Side-chain preferences of a minibinder against a HigA2-like helix-turn-helix protein

The target was a HigA2-like helix-turn-helix domain-containing protein from Nitrospirota, possibly represented here by a single domain. Its modelled binding site spanned several helices and neighboring loops, mixing hydrophobic surface with polar side chains and exposed backbone.

The target sequence was: MTRATVTKGSGNVFRDLGFSEEKSAELILKSSLLQALQETIKGRGWKQVEAAVQLGIDQAKVSKLLAGQMAGFSIERLVHFLSLLGQDIEVTVRKAPHGRRRGTVRAKGTRIQKIPA

The starting design was a 64-residue minibinder: QFLDYTRESVRKRILKLISKTKDKEKAARYRKVIEKILAHFPDELKDPRNAARIFFGLQLIIQQ

This is the structural model for those sequences.
């Protein structure tokens, strides 16, 4: 039942597109968290009003999240929203391979791991 | 209610956001980025989750 979607590249499409390491990390983290949040809301079948109640924010902010407009949302807040909706987030830190001075941030698939509870 | 993240919908929406960008050099740079994605990373756009991440990230940059 567990099915990892694995399409190998560097693990960060924005880095592969030539954005700086710092910008690539921000982009992949926020976009992956938002994508997971959208999938979670979609799986619940909520209209925007119900999603607003469940997330504790107004409907205008839900509309922004569903449109992918996340400039007003910190990574912390996106993590909090996912936790409110019963999603676990794992962060793994490993040493960068030899030859690189700066680490790279990547995200694994959003349906990742497991069966949602 | 939820956007379909197909290759065409991502292309259309990102180009629309770029057209609203006031900084012409920034807009030109982002046009190159989306065309590079369409030309050289087609497999990334076949998976709706990757397409969504690309759209969200580019939207974040463009709308700052």
């Amino acid at each position: 039942m567990t099915r990892a979607t694995v399409t190998k590249g560097s693990g960060n499409v924005f880095r592969d597109l030539g954005f700086s390491e710092e910008k690539s990390a921000e982009l992949i983290l926020k976009s992956s968290l938002l994508q997971a949040l959208q999938e979670t809301i979609k799986g619940r079948g909520w209209k925007q009003v119900e999603a607003a109640v469940q997330l504790g924010i107004d409907q205008a902010k839900v509309s922004k999240l569903l449109a992918g407009q996340m400039a007003g949302f910190s990574i912390e807040r996106l993590v909090h929203f996912l936790s409110l909706l019963g999603q676990d987030i794992e962060v793994t830190v490993r040493k960068a391979p030899h030859g690189r001075r700066r680490g790279t941030v990547r995200a694994k698939g959003t349906r990742i791991q497991k069966i949602p509870a | 209610q939820f956007l379909d993240y197909t290759r065409e919908s991502v292309r259309k929406r990102i180009l629309k956001l770029i057209s609203k960008t006031k900084d012409k050099e920034k807009a030109a740079r982002y046009r190159k980025v989306i065309e590079k994605i369409l030309a050289h990373f087609p497999d990334e756009l076949k998976d709706p989750r990757n397409a969504a991440r690309i759209f969200f990230g580019l939207q974040l940059i463009i709308q700052q």

Structures and outcomes were computed, not measured, each effect coming from a comparison of predicted interfaces. In each round, script-chosen mutations were applied to the template, meaning the best binder design so far.

Round 1 combined E to W at loop position 44 with R to W at position 53 in helix 3, and the calculation disfavored the pair. E44 had made no consistent contact, whereas R53 had lain against target S31 and S32 and hydrogen bonded to the backbone of target K108. The variant could not be placed reliably and was discarded. A rigid indole may have crowded the serines, but neither mutation was isolated.

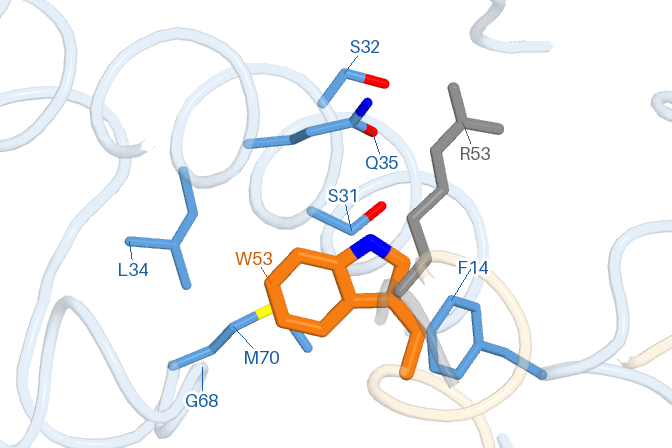
R to W at position 53 is shown with the old side chain in gray, the new one in orange, and target residues including S31, S32 and Q35 in blue. Each close-up shows one of several predicted models, with close polar atoms joined by dashes; the text follows the consensus of the predictions, so the two can differ.

In round 2, R to N at position 49 in helix 3 was predicted to be deleterious and was dropped. The arginine had rested on target Q35 and E39, and without it the binding geometry became uncertain. Asparagine, shorter and uncharged, was perhaps unable to engage the glutamate.

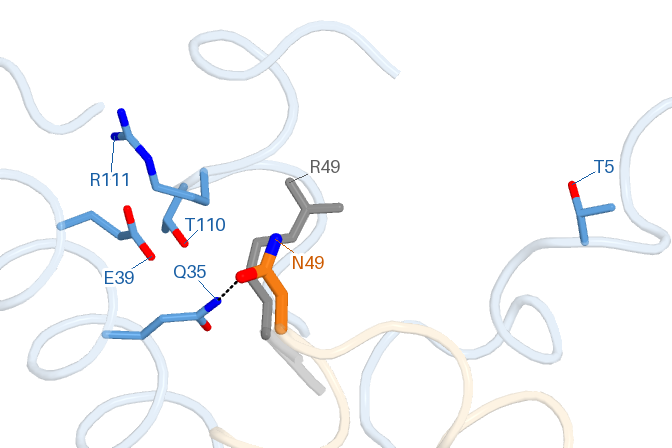
R to N at position 49 is shown near target Q35 and E39.

Round 3 changed E to M at loop position 44, with a neutral predicted effect. Unlike the glutamate, methionine reached target V13. Binder L3 also settled against target A67, while binder F41 lost target D16. These changes brought no net advantage, so the starting design remained the template.

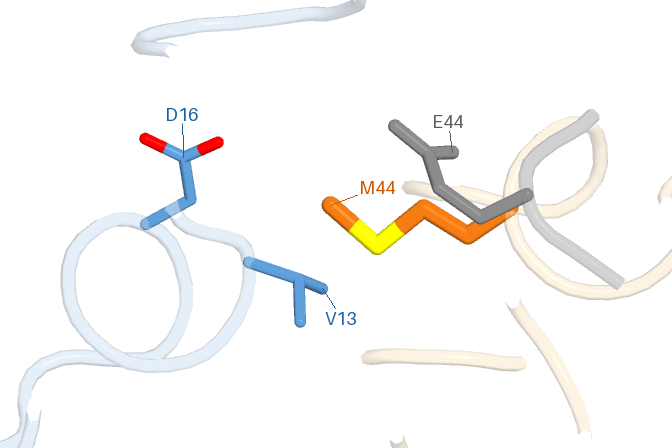
E to M at position 44 appears beside target V13 and D16.

The calculation favored round 4, F to Y at position 41, in the loop following helix 2. Phenylalanine had contacted target D16 and L17, whereas tyrosine contacted target V6 and D16, and binder H40 also met V6. A ring with a polar tip plausibly suited a surface where an acidic residue bordered hydrophobic ones. Y41 was carried forward.

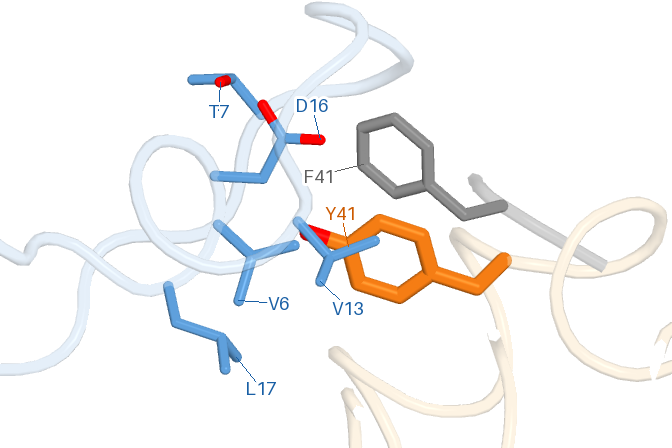
F to Y at position 41 is drawn with target V6, V13, D16 and L17.

Round 5 paired L to I at position 3, in the N-terminal loop, with R to T at position 53 in helix 3, and was predicted to be beneficial. L3 had only grazed target L66 and A67, while I3 rested against A67. R53 had contacted target V13, F14 and S31, hydrogen bonding to S31 and S32. T53 stayed against target F14 and S31 and bonded to S31 and Q35, its methyl and hydroxyl groups apparently matching this mixed surface. Binder A52 and I61 gained target Q35 and L17, respectively, while binder H40 and L60 lost target V6 and M70. Both mutations entered the template, their separate contributions unresolved.

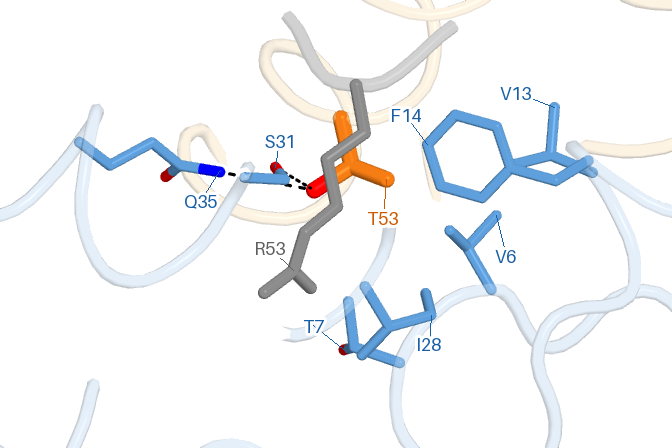
R to T at position 53 is shown among target F14, S31 and Q35.

In round 6, Y to S at loop position 41 was disfavored. In the template, tyrosine lay against target V13 and hydrogen bonded both to its backbone and to target D16. Serine held no lasting contact, and new contacts of binder T53 with target V13 and binder L58 with target L17 did not compensate. A hydroxyl seemed of little use without the ring's reach, and Y41 stayed.

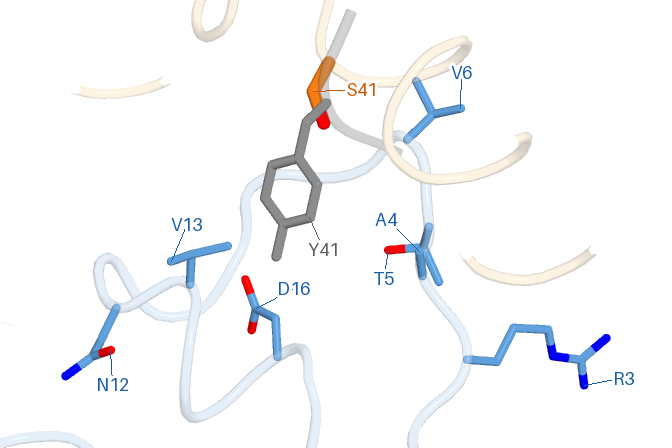
Y to S at position 41 appears with target N12, V13 and D16.

Round 7, I to Y at position 61 in helix 3, was predicted to be beneficial and supplied the next template. Isoleucine had touched target L17 and F19. Tyrosine kept only L17, which binder L58 now also reached. The broad ring may have helped the helix cover this leucine more effectively.

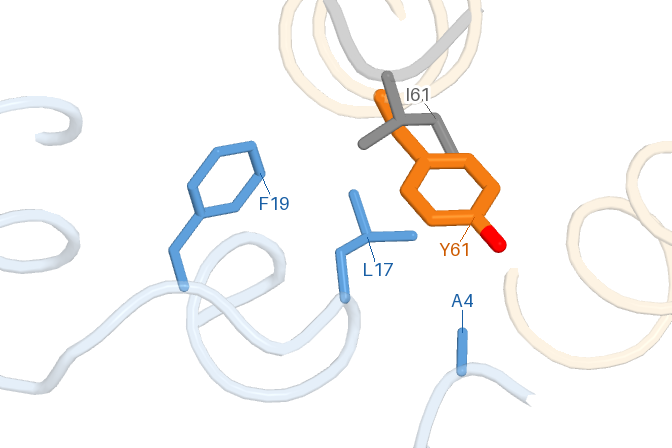
I to Y at position 61 is drawn beside target L17 and F19.

G to R at position 57 in helix 3, tested in round 8, was strongly disfavored. Glycine had made only glancing contact with target F14, L17 and M70. Arginine pressed against target F14 and F19, and the binder shifted. Although binder Y61 gained target F19, hydrogen bonds were lost from the binder's R49 backbone to target Q35 and from binder T53 to target S31 and Q35. Lacking a side chain, glycine probably let the helix sit close, and it was retained.

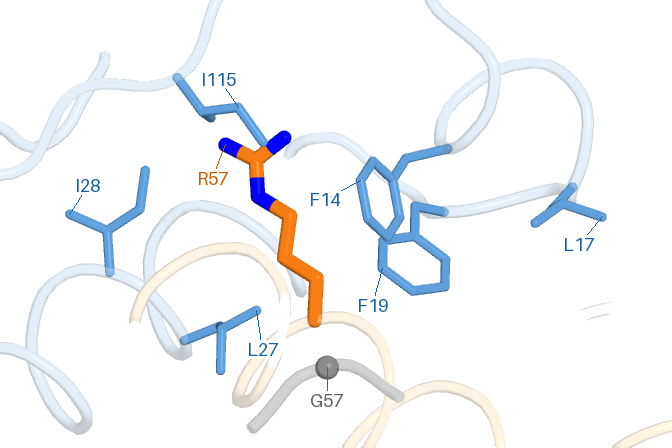
G to R at position 57 is shown with target F14, L17 and F19.

In round 9, Y to L at loop position 41 was predicted to be strongly deleterious and was rejected. Leucine kept target V13 and reached L17, but gave up tyrosine's contact and hydrogen bond with target D16. Hydrophobicity alone thus appeared insufficient, although the contacts did not explain why the penalty exceeded that seen with serine.

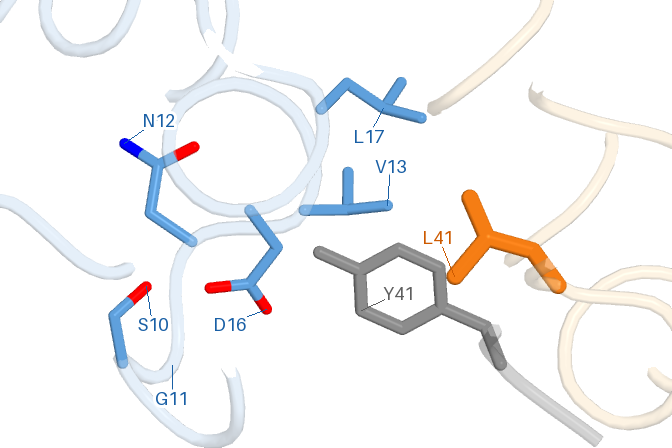
Y to L at position 41 appears near target V13, D16 and L17.

Round 10 introduced K to E at position 12 in helix 1, which was predicted to be neutral. Neither residue engaged the target, which probably explained why the charge reversal was tolerated. Elsewhere, binder H40 formed a backbone hydrogen bond with target G9, and binder Y41 touched the same glycine. The template was unchanged.

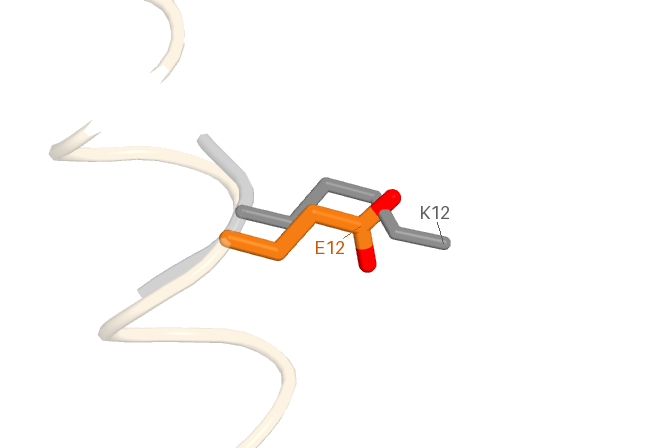
K to E at position 12 is shown with no target residue close enough to draw.

Round 11 joined I to V at loop position 3 with F to Y at position 56 in helix 3, and the calculation was indifferent to the pair. The shorter valine lost target A67. F56 had covered target S31, L34, Q35, G68 and M70, whereas Y56 gave up S31 and L34 and hydrogen bonded to target Q38. Binder Y5 lost its own bond to Q38, so one bond may simply have replaced another. Neither mutation was kept.

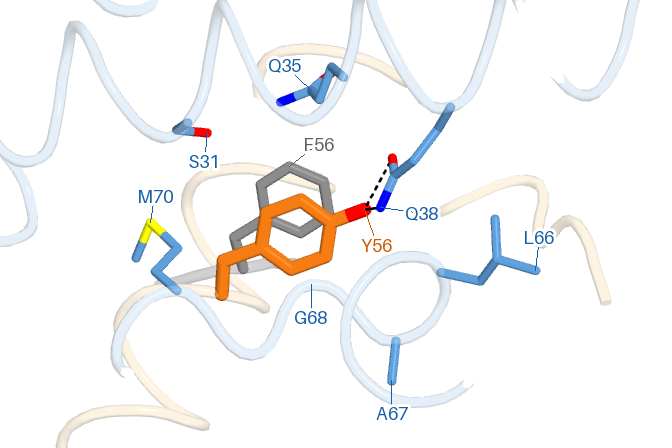
F to Y at position 56 is drawn among target Q35, Q38, G68 and M70.

In round 12, R to H at position 49 in helix 3 was predicted to be neutral and was not adopted. The backbone hydrogen bond to target Q35 persisted, and histidine also leaned against that residue. A hydrogen bond replaced the salt bridge to target E39. Together with the asparagine result, this suggested that reaching E39 with a polar group mattered more than carrying a full charge.

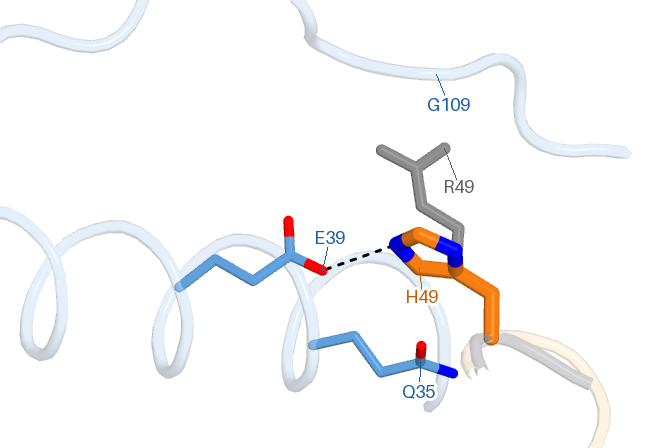
R to H at position 49 appears beside target Q35 and E39.

Round 13 combined F to L at loop position 2 with G to Y at position 57 in helix 3, and was strongly disfavored. F2 had nestled against target I41, K42 and L66, and G57 had skimmed target F14, L17 and M70. No dependable arrangement of the complex emerged, and the variant was discarded. Crowding at position 57 would agree with round 8, but losing the ring at position 2 could also have contributed.

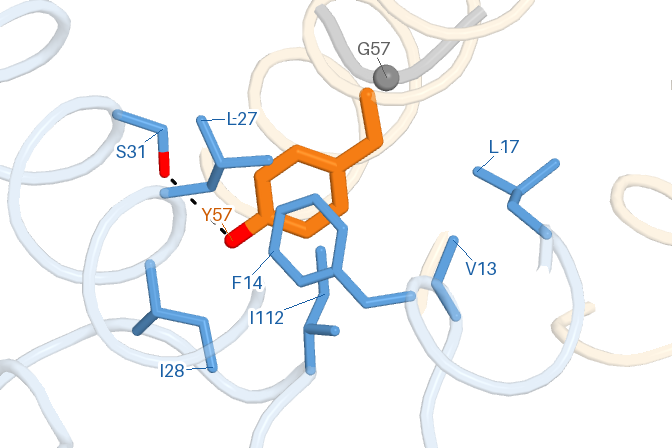
G to Y at position 57 is shown near target F14, L17 and L27.

F to E at loop position 2, in round 14, was predicted to be deleterious. Glutamate kept none of the ring's contacts with target I41, K42 and L66, and binder I3 lost target A67. Binder H40 and Y41 gained target T7 and G9, respectively, without offsetting this. Despite its lysine, the patch seemed to prefer a nonpolar partner to a carboxylate, and F2 remained.

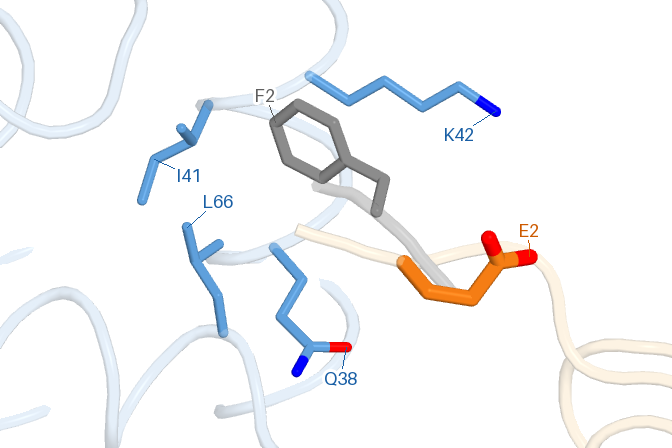
F to E at position 2 is drawn with target I41, K42 and L66.

Round 15 changed H to N at position 40 in helix 2, with a neutral predicted outcome. Histidine had touched target V6 and K8, while asparagine had no regular partner. The histidine's contacts had varied between models and probably contributed little. The template stayed as it was.

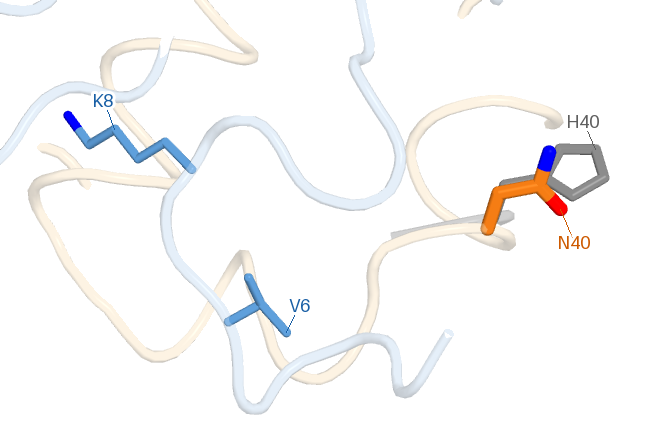
H to N at position 40 appears alongside target V6 and K8.

In round 16, L to F at position 38 in helix 2 and F to M at position 56 in helix 3 were together favored by the calculation, and both were carried forward. Position 38 had no persistent target contact before or after. M56 met the same target residues as the ring had, namely S31, L34, Q35, G68 and M70, while binder T53 lost its hydrogen bond to target S31. The contacts did not explain the gain. Flexible methionine may have fitted more closely, or F38 may have supported the binder's fold.

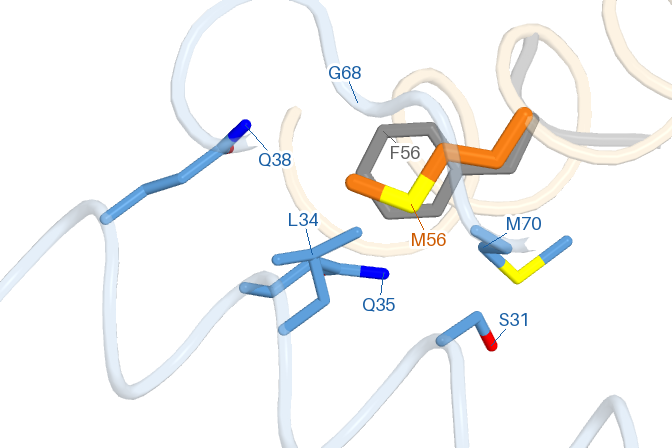
F to M at position 56 is shown among target S31, L34, Q35, G68 and M70.

Round 17, A to V at position 52 in helix 3, was predicted to be deleterious. Both residues touched target Q35, and binder R49 now lay against it too, but binder T53 lost its hydrogen bond to Q35 and binder M56 lost contact with it. The bulkier, branched valine probably disturbed the arrangement around this glutamine, and alanine was kept.

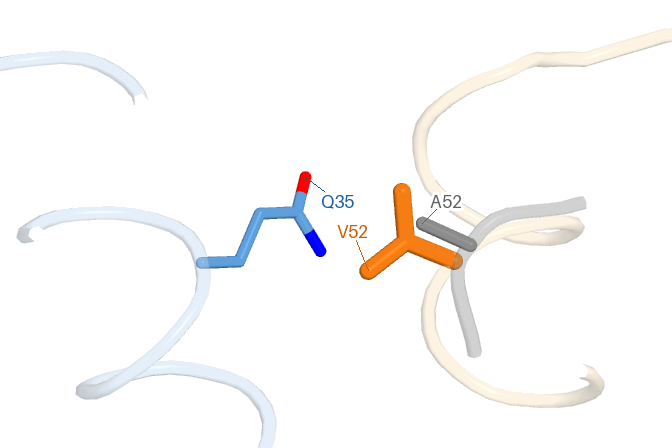
A to V at position 52 is drawn beside target Q35.

The calculation treated round 18, Y to F at position 61 in helix 3, as neutral, leaving tyrosine in place. Both rings rested on target L17. The earlier advantage over isoleucine therefore seemed to come from the ring, with the hydroxyl dispensable.

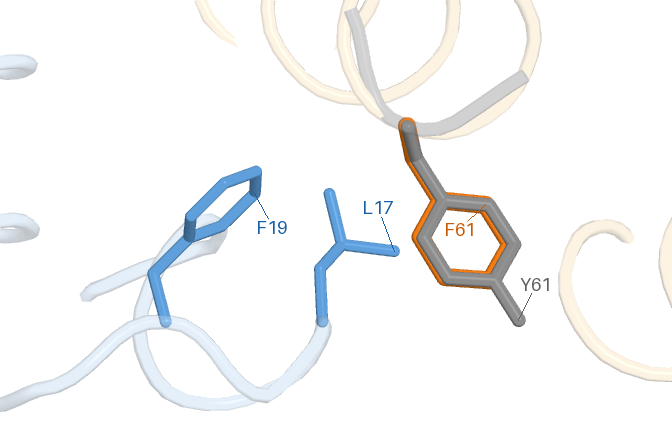
Y to F at position 61 appears with target L17 and F19.

Round 19 paired V to S at position 33 in helix 2 with Q to M at position 59 in helix 3, and was disfavored. Serine lost valine's faint contact with target L17. Q59 had hydrogen bonded to the backbone of target A67 and G68, whereas methionine, lacking the amide, merely lay against G68 and Q69. Losing those bonds was a plausible cause, though the mutations were not separated. Neither was retained.

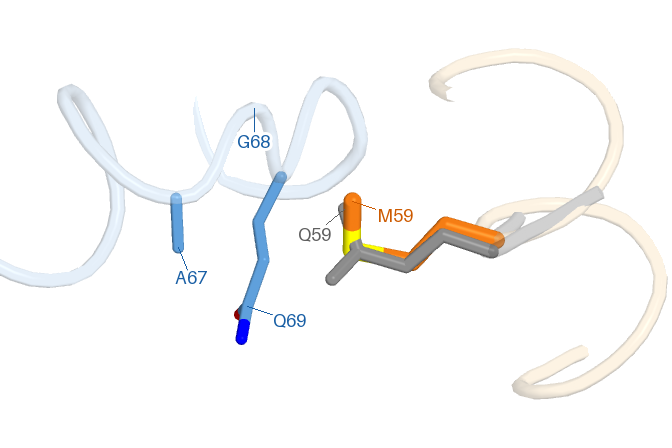
Q to M at position 59 is shown near target A67, G68 and Q69.

The best design overall was the template from round 16, which differed from the start in carrying I3, F38, Y41, T53, M56 and Y61. The calculation strongly favored it over the starting design, and its interface was predicted with confidence.

Its sequence was: QFIDYTRESVRKRILKLISKTKDKEKAARYRKVIEKIFAHYPDELKDPRNAATIFMGLQLYIQQ

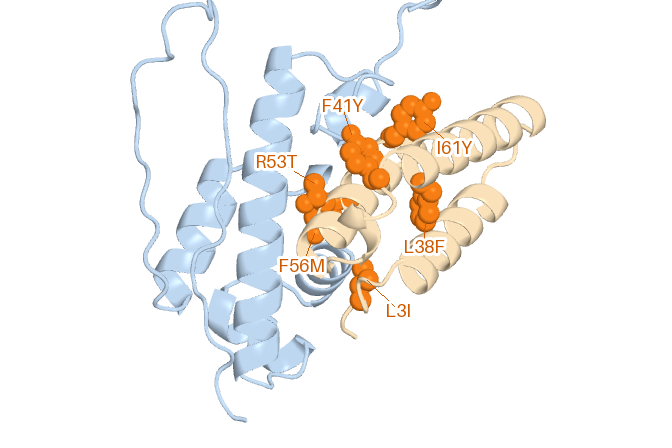
The whole final complex is shown with the target in pale blue, the binder in pale orange, and side chains that differ from the start as orange spheres.

Against this target, the predictions favored an interface carried largely by binder helix 3. It worked best with a polar residue able to reach target E39 at position 49, either arginine or histidine, and with small residues where it approached closely, alanine at 52 and glycine at 57. Hydrophobic binder I54, L58 and L60 covered target V13, L17, F19, L27 and M70, and an aromatic ring was preferred at 61, beside target L17. Compact, polar threonine at 53, flexible, nonpolar methionine at 56 and a backbone-bonding glutamine at 59 completed this face, although their support came only from paired mutations.

Outside that helix, the predictions favored nonpolar binder F2 and I3 against target I41, L66 and A67, and tyrosine at position 41, offering a ring to target V13 and a hydrogen bond to target D16. Binder Q1 and Y5 added hydrogen bonds to the target's W46 backbone and Q38 but were never varied, while positions 12, 40 and 44 tolerated the single mutations tried. The changes to avoid, by these predictions, were above all a large side chain at 57 or leucine at 41, followed by serine at 41, an acidic residue at 2, asparagine at 49 and valine at 52.